The target is a STAS/SEC14 domain-containing protein from Betaproteobacteria, possibly a single domain of it. The binder is an antibody Fv with a heavy chain (HC) and a light chain (LC).

Target sequence: MSYTMLWEPKGVYKHFAGFLSFQEYARSQEEVLGDSRVDDIRYVINDLLDIEGYAVAPEQAEYAAAFNRASALSNPRIRIAYVTNDKRLALLVKVVGALSAYELRVFPSLAEARSWACEGSSA

Starting design: VH: QVQLQQPGAELVKPGASVKLSCKASGYTFTRDSAHWVKQRPGRGLEWIGRIITRSGSIAYNEKFKSKATLQVDKPSSTAYMQLSSLTSEDSAVYYCARLIITFNKPFFYWGQGTTLTVSS VL: QAVVTQESALTTSPGETVTLTCRSSTGTGENLFDANWVQEKPDHLFTGLIGGTSNRVPGVPARFSGSLIGDKAALTITGGQTEDEAIYFCALPFGTVYVFGGGTKLTVL

Backbone model:
Amino acid sequence: MSYTMLWEPKGVYKHFAGFLSFQEYARSQEEVLGDSRVDDIRYVINDLLDIEGYAVAPEQAEYAAAFNRASALSNPRIRIAYVTNDKRLALLVKVVGALSAYELRVFPSLAEARSWACEGSSA
Amino acid sequence: QVQLQQPGAELVKPGASVKLSCKASGYTFTRDSAHWVKQRPGRGLEWIGRIITRSGSIAYNEKFKSKATLQVDKPSSTAYMQLSSLTSEDSAVYYCARLIITFNKPFFYWGQGTTLTVSS
Amino acid sequence: QAVVTQESALTTSPGETVTLTCRSSTGTGENLFDANWVQEKPDHLFTGLIGGTSNRVPGVPARFSGSLIGDKAALTITGGQTEDEAIYFCALPFGTVYVFGGGTKLTVL
Repeated sequence: MSYTMLWEPKGVYKHFAGFLSFQEYARSQEEVLGDSRVDDIRYVINDLLDIEGYAVAPEQAEYAAAFNRASALSNPRIRIAYVTNDKRLALLVKVVGALSAYELRVFPSLAEARSWACEGSSA
Repeated sequence: QVQLQQPGAELVKPGASVKLSCKASGYTFTRDSAHWVKQRPGRGLEWIGRIITRSGSIAYNEKFKSKATLQVDKPSSTAYMQLSSLTSEDSAVYYCARLIITFNKPFFYWGQGTTLTVSS
Repeated sequence: QAVVTQESALTTSPGETVTLTCRSSTGTGENLFDANWVQEKPDHLFTGLIGGTSNRVPGVPARFSGSLIGDKAALTITGGQTEDEAIYFCALPFGTVYVFGGGTKLTVL
């Protein structure tokens, strides 16, 4: 399994390590959306700082955006952060963000991602 | 220039444990992982596991999960693999391969290997 | 069961182009996007050649290139030389673990 998941009081923290496949990423999204706690969260953090390779094609970005638009119908307030210094991956995330109902942003550090993801959330 | 230092040889007795080291130098220690590989004559290469330096995240080949323990010491850029309950089947050359991400491209650099002899 | 398949042996001649292949037994083919090629020369001398399927390790001669060909990762040696006689291993990720192929012994006659 290329990721671990930590449920926090107001969000989910995912840590990806090693090779990131689109199927594993999609499974992580399905795990969040299939959990009864999904209606109580306000953020998802995807920590990609420890990935060592990835396979994501442009058509998969469109699928991810369509998935996010469908998911937003039930919980539209979730902020989605990605933590990476990889410029190609950051561009892909920005494309998904432009096509999604969710607010998605890329950050170079976990601290910056948490600051944004938790901003405006009631404690 | 990347350099990896492994001890050339280790001689140990059956039932003992050994801790193999892999010290890296010649690059900024920011994004790398240490991978360990076993080679025996006629048996090809077996990937044992890896440890990611930043997080300490470990992945093992299931075959080696009860045999090997991976550690890293960030200040010295040294990765370690401990092998326990040694038998003659553990006699092999053990390579450290450091995966270093440069300009977001993954590159493996290989050490010269440590020849482990488990002498009955 | 995760298996990585390579040709057991190939023969080429100096100046010829030869292509070595690496195939996964399972999966969607996503693991072919992180194929890693390593060369073994006598006395257990291992040198990384290709990372991330197509990225040449700094210092590796330009005659070595990596690519995808159909459902396989490929290592191409363009204008092979006598010193290229070696065993070439491919490693593919299966989730968080890597699996090595059996290696291809390249003979240069």

The site centres on the target's acidic loop from Leu49 to Glu52, bordered by strand residues such as His15, Phe19 and Ala55 and by a second loop carrying Asp86. Numbering runs sequentially along each chain, not by an antibody scheme. Binder residues are marked HC or LC, and unmarked residues belong to the target.

Every structure and binding outcome here is computed, not measured. Each candidate is built on and compared with the current lead, initially the starting design.

## Candidate 1

HC S55G removes a CDR-H2 hydroxyl that hydrogen-bonds to Asp50. Does it reduce affinity for the target?

Yes, predicted affinity falls sharply, and no reliable pose emerges. Glycine cannot replace that bond and may also loosen the loop.

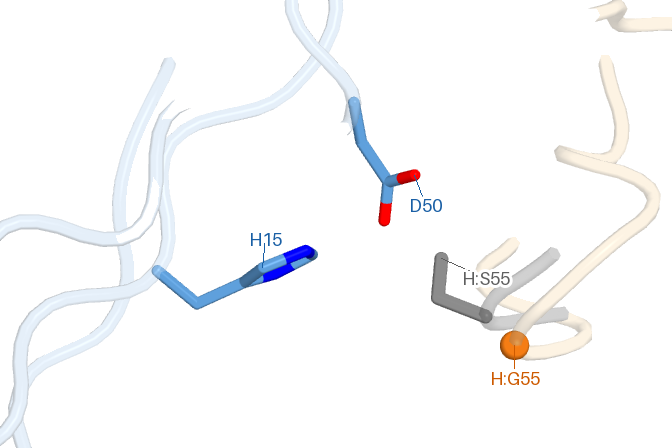
HC S55G laid onto the lead's pose near His15 and Asp50, with the old side chain gray, the new one orange and target residues blue. Only one of the repeated predictions is pictured each time, with dashes for its possible hydrogen bonds; the description keeps to bonds found in a majority of the models.

## Candidate 2

HC R54L replaces a CDR-H2 arginine that forms salt bridges with Asp47 and Asp50 and rests against Leu49. Is binding better or worse?

Much worse, the prediction says, with no dependable placement. Leucine could suit Leu49, but the aspartates probably need a positive partner.

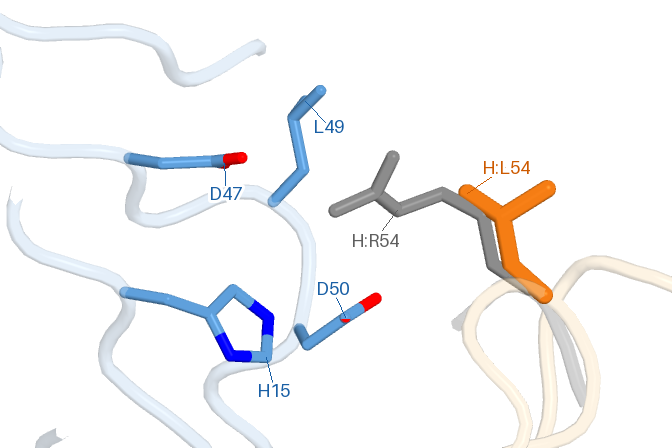
HC R54L overlaid on the lead's pose beside His15, Asp47, Leu49 and Asp50.

## Candidate 3

HC R50Y + HC I101Y changes a CDR-H2 arginine grazing Ala17, Gly18 and Glu52, and a CDR-H3 isoleucine lying against Glu52. Does binding go down?

Yes, modelled binding drops steeply and the pose becomes uncertain. Two rings may crowd Glu52 while a nearby positive charge disappears, but neither mutation can be blamed alone.

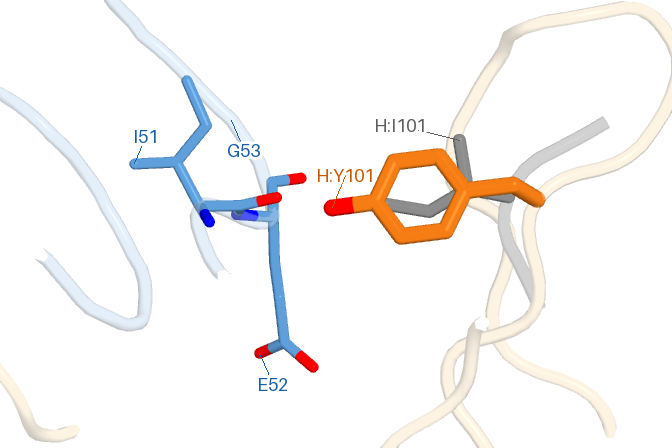
HC I101Y placed on the lead's pose near Ile51, Glu52 and Gly53.

## Candidate 4

HC N104R + LC T28H alters a CDR-H3 asparagine touching Asp86 and a CDR-L1 threonine with no lasting target contact. Does this impair binding?

Yes, severely in the prediction, which finds no trustworthy pose. Arginine might complement Asp86, but Lys87 and Arg88 could repel it. The histidine's share is unknown.

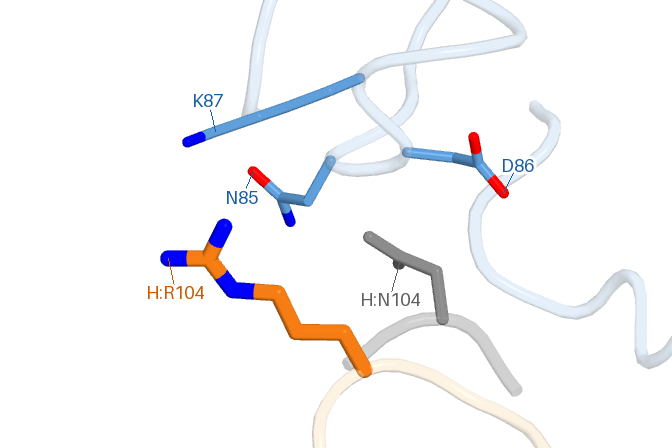
HC N104R superimposed on the lead's pose by Asn85, Asp86 and Lys87.

## Candidate 5

LC D34Q swaps out a CDR-L1 aspartate that sits against Phe19. How would binding shift?

It is predicted to strengthen, and this becomes the current lead. LC Gln34 keeps the Phe19 contact and hydrogen-bonds to the Glu52 backbone, while LC Glu30 now meets Phe19 too. A longer, neutral donor probably suits this acidic neighbourhood better than a carboxylate.

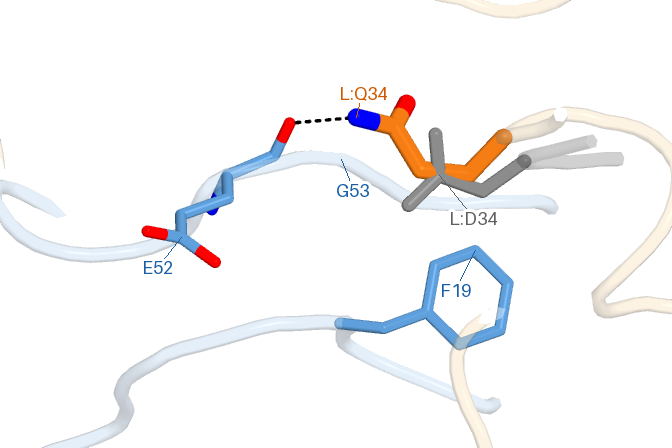
LC D34Q with Phe19, Glu52 and Gly53.

## Candidate 6

HC S55T adds a methyl group to the serine that bonds to Asp50. Does it make a weaker binder?

Yes, far weaker by prediction, with no convincing pose. Threonine keeps a hydroxyl, so its branch may interfere with the fit. Together with the glycine result, this suggests that both hydroxyl and size matter.

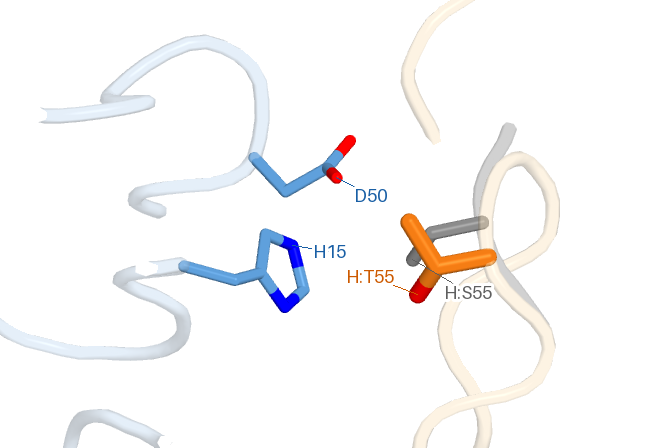
HC S55T near His15 and Asp50.

## Candidate 7

HC R54E reverses the charge that pairs with Asp47 and Asp50, on a side chain also touching Leu49. Does affinity decrease?

Yes, computed affinity plunges and the pose is unresolved. Glutamate would face two like charges. Since neutral leucine also fares badly, losing the positive charge is the likely common cause.

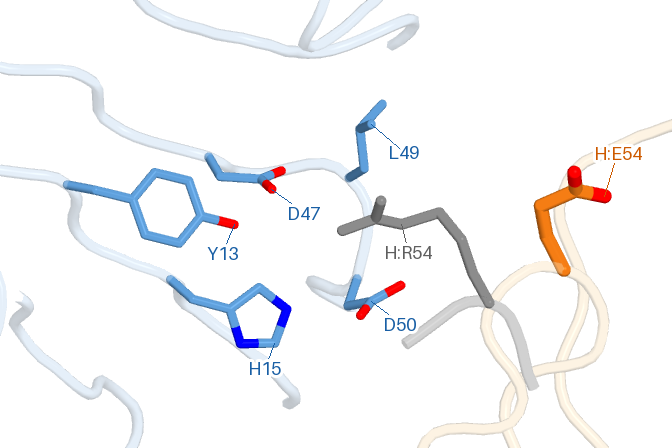
HC R54E with Tyr13, His15, Asp47, Leu49 and Asp50.

## Candidate 8

HC T53P puts proline at a CDR-H2 position with no consistent target contact. Would this variant bind better or worse?

Neither: predicted binding is about the same, and the mutation is not kept. Proline also stays clear of the target, though a backbone hydrogen bond appears between LC Gly95 and Phe19. The loop seems to tolerate the ring.

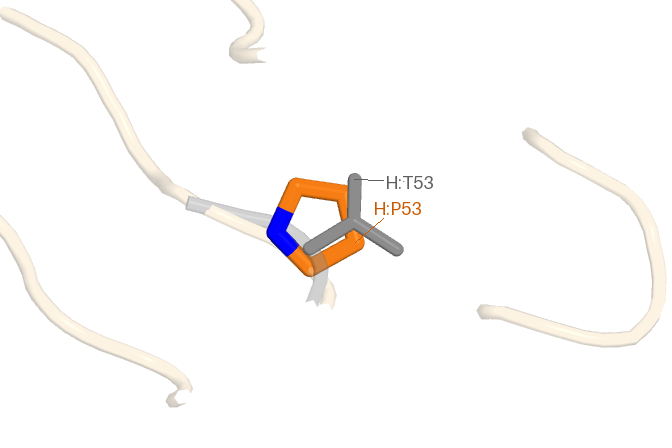
HC T53P, with no target residue close enough to draw.

## Candidate 9

HC N104D + LC F33Q changes the asparagine against Asp86 and a CDR-L1 phenylalanine against Ala55. Does binding decline?

No, it rises in the model, and both mutations enter the current lead. HC Asp104 hydrogen-bonds to the Lys87 backbone while staying against the like-charged Asp86. LC Gln33 retains the Ala55 contact, and HC Ile52 now touches Glu52. Nearby Lys87 and Arg88 may offset the repulsion, but the gain belongs to the pair.

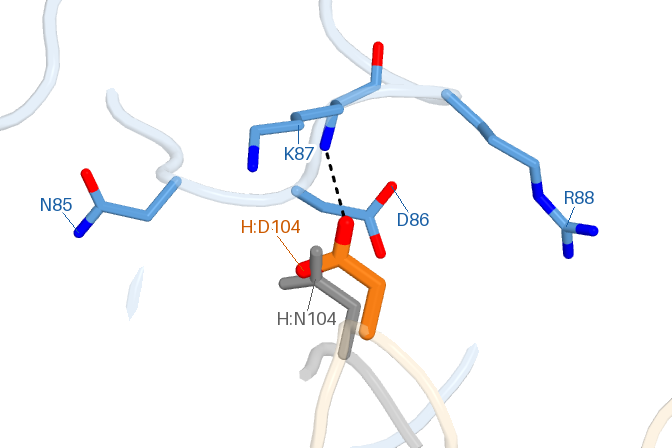
HC N104D with Asn85, Asp86, Lys87 and Arg88.

## Candidate 10

HC R50V + HC D104N removes an arginine now salt-bridged to Glu52 and reverts the aspartate that contacts Asp86 and the Lys87 backbone. Is binding impaired?

Yes, heavily, according to a prediction that yields no settled pose. Earlier leads accommodate HC Asn104, so the lost salt bridge is the likelier cause, though it is not tested alone.

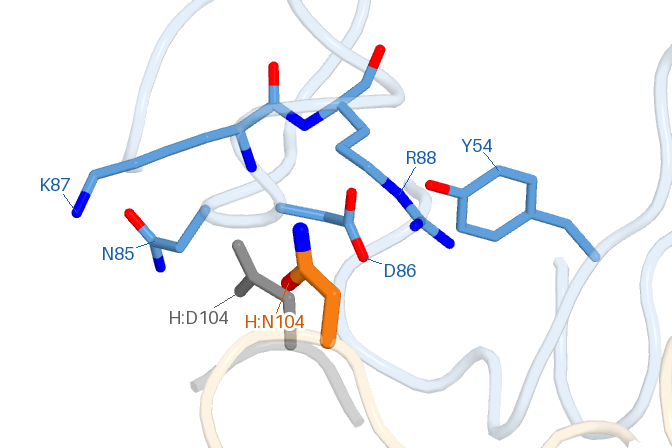
HC D104N laid onto the lead's pose near Tyr54, Asn85, Asp86, Lys87 and Arg88.

## Candidate 11

HC S57V enlarges a CDR-H2 serine that only brushes His15 and Ala17. Which way would binding move?

It is expected to strengthen, making this the current lead. Valine packs against His15, plausibly filling space that serine leaves open. HC Arg50 nestles against Glu52 and LC Gly95 bonds to the Phe19 backbone, although HC Arg54 loses its bridge to Asp47.

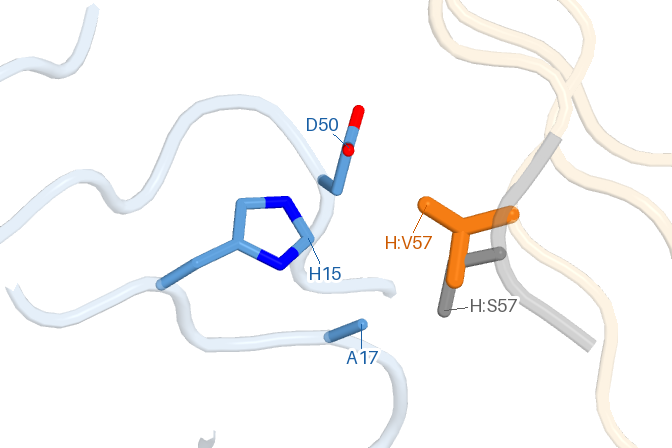
HC S57V with His15, Ala17 and Asp50.

## Candidate 12

HC H35L replaces a CDR-H1 histidine that, in the current lead, hydrogen-bonds to Glu52. Is the result a weaker binder?

Yes, it is predicted to be much weaker. Leucine makes no stable target contact, and HC Arg50 no longer packs against Glu52. HC Arg31 gains a bond to the Ile51 backbone, but that apparently cannot make up for depriving the carboxylate of a polar partner.

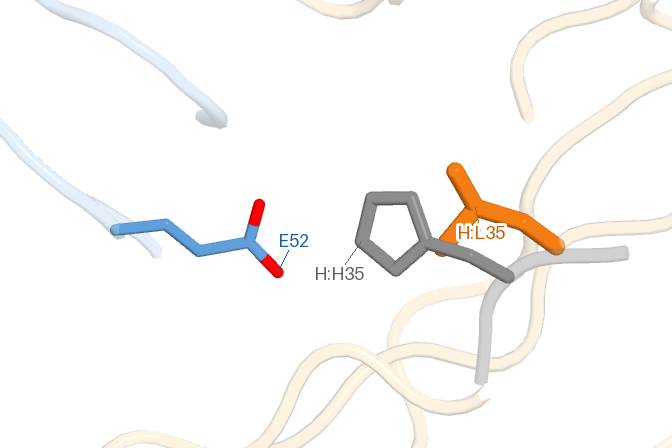
HC H35L beside Glu52.

## Candidate 13

HC R31H + HC I52L changes a CDR-H1 arginine now just skimming Asn85 and a CDR-H2 isoleucine against Asp50. Does affinity suffer?

Yes, predicted affinity falls a long way, leaving the pose in doubt. Leucine's different branching may fit poorly, or the arginine's charge may matter near this acidic surface. The contacts do not settle which.

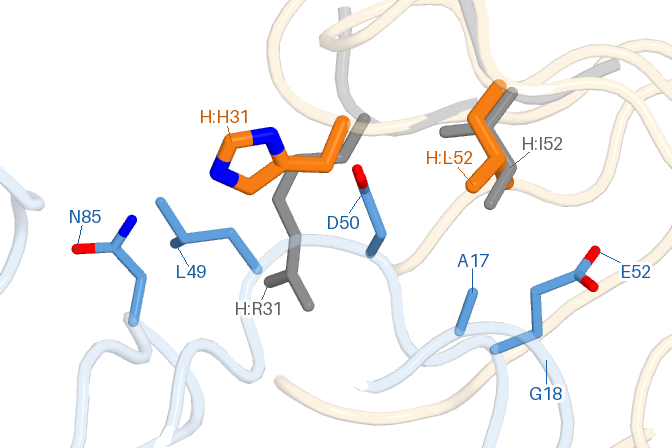
HC I52L + HC R31H with Ala17, Gly18, Leu49, Asp50, Glu52 and Asn85.

## Candidate 14

HC R50K + LC Q33G exchanges the arginine paired with Glu52 and strips the side chain touching Ala55. Better or worse?

Far worse, as modelled. Lysine preserves the salt bridge and packing, but glycine loses Ala55. LC Glu30 and LC Gln34 lose backbone bonds to Phe22 and Glu52 respectively, and HC Val57 leaves His15. A slackened CDR-L1 could explain much of this, without clearing the lysine.

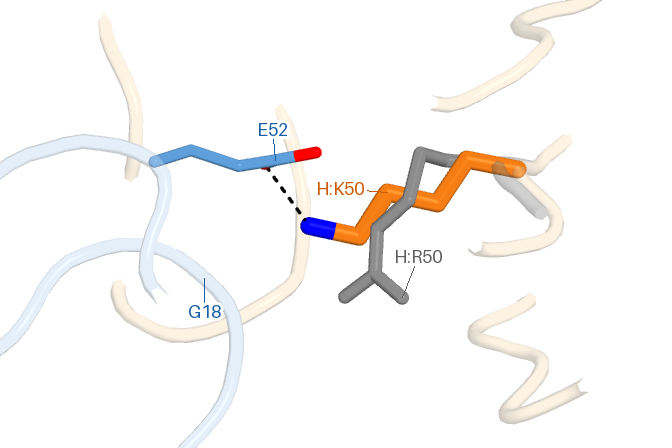
HC R50K with Gly18 and Glu52.

## Candidate 15

HC D104Y puts a ring in place of the aspartate that touches Asp86 and bonds to the Lys87 backbone. Does binding go down?

Yes, predicted binding declines. Tyrosine keeps those contacts, removes the like-charge pairing and adds packing on Lys87. HC Arg31 and HC Arg54 gain polar contacts, but LC Gln34 loses its bond to the Glu52 backbone. The bulk may shift the binder, though the contacts do not clearly explain the drop.

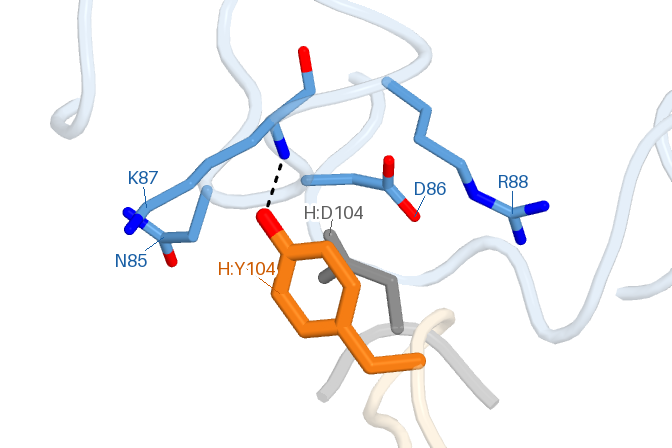
HC D104Y with Asn85, Asp86, Lys87 and Arg88.

## Candidate 16

LC Y98R brings a positive charge to a CDR-L3 position that hardly reaches Glu52. Does it harm binding?

No, computed binding holds about level, and the mutation is not kept. Arginine likewise only grazes Glu52, forming no salt bridge. Changes elsewhere may cancel out: HC Arg54 regains Asp47, for example, while HC Val57 loses His15 and LC Gln34 loses its Glu52 bond.

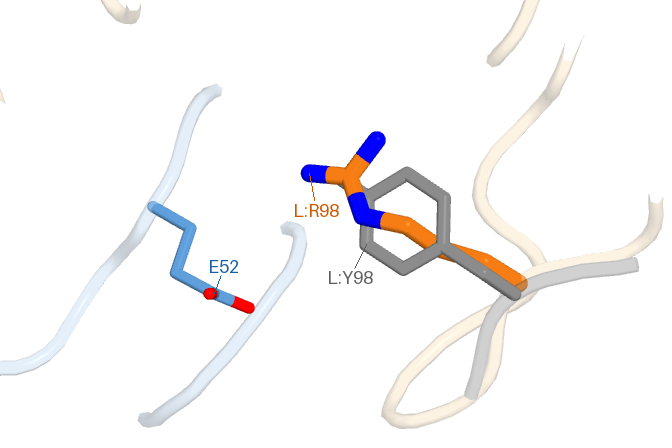
LC Y98R near Glu52.

## What the target wants

The best design overall is candidate 11, carrying HC S57V + HC N104D + LC F33Q + LC D34Q. It is predicted to bind far better than the start, with moderate confidence in the interface.

Final design: VH: QVQLQQPGAELVKPGASVKLSCKASGYTFTRDSAHWVKQRPGRGLEWIGRIITRSGVIAYNEKFKSKATLQVDKPSSTAYMQLSSLTSEDSAVYYCARLIITFDKPFFYWGQGTTLTVSS VL: QAVVTQESALTTSPGETVTLTCRSSTGTGENLQQANWVQEKPDHLFTGLIGGTSNRVPGVPARFSGSLIGDKAALTITGGQTEDEAIYFCALPFGTVYVFGGGTKLTVL

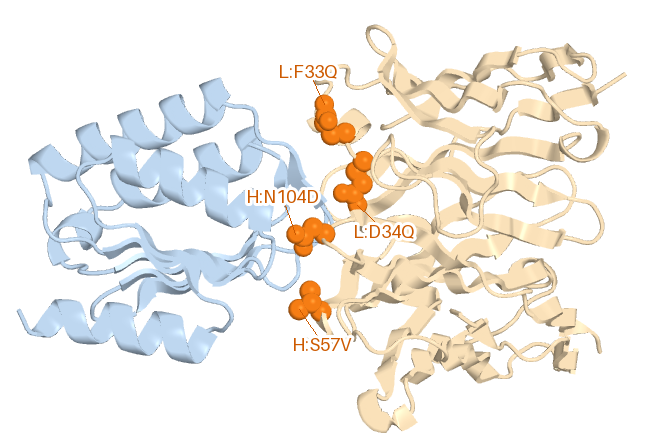
The final complex, with the target pale blue, the binder pale orange and the side chains that differ from the start as orange spheres.

The predictions favor surrounding the acidic loop with positive charges and hydrogen-bond donors. Asp50 wants arginine at HC 54 and serine at HC 55, with HC Ile52 alongside. Glu52 is held by HC Ser33, HC His35 and HC Arg50, and flanked by HC Leu99.

Around that core, they favor a small hydrophobic side chain at HC 57 against His15, and a neutral amide at LC 34 that covers Phe19 and reaches the Glu52 and Gly53 backbone. LC Glu30, LC Pro93 and LC Gly95 also engage Phe19. Aspartate at HC 104 and glutamine at LC 33 are favored as a pair.

The predictions argue against removing polar partners from Asp50 or Glu52, branching at HC 55 and a tyrosine at HC 104. Even conservative swaps can be costly in the core, and a longer list of contacts does not guarantee better predicted binding.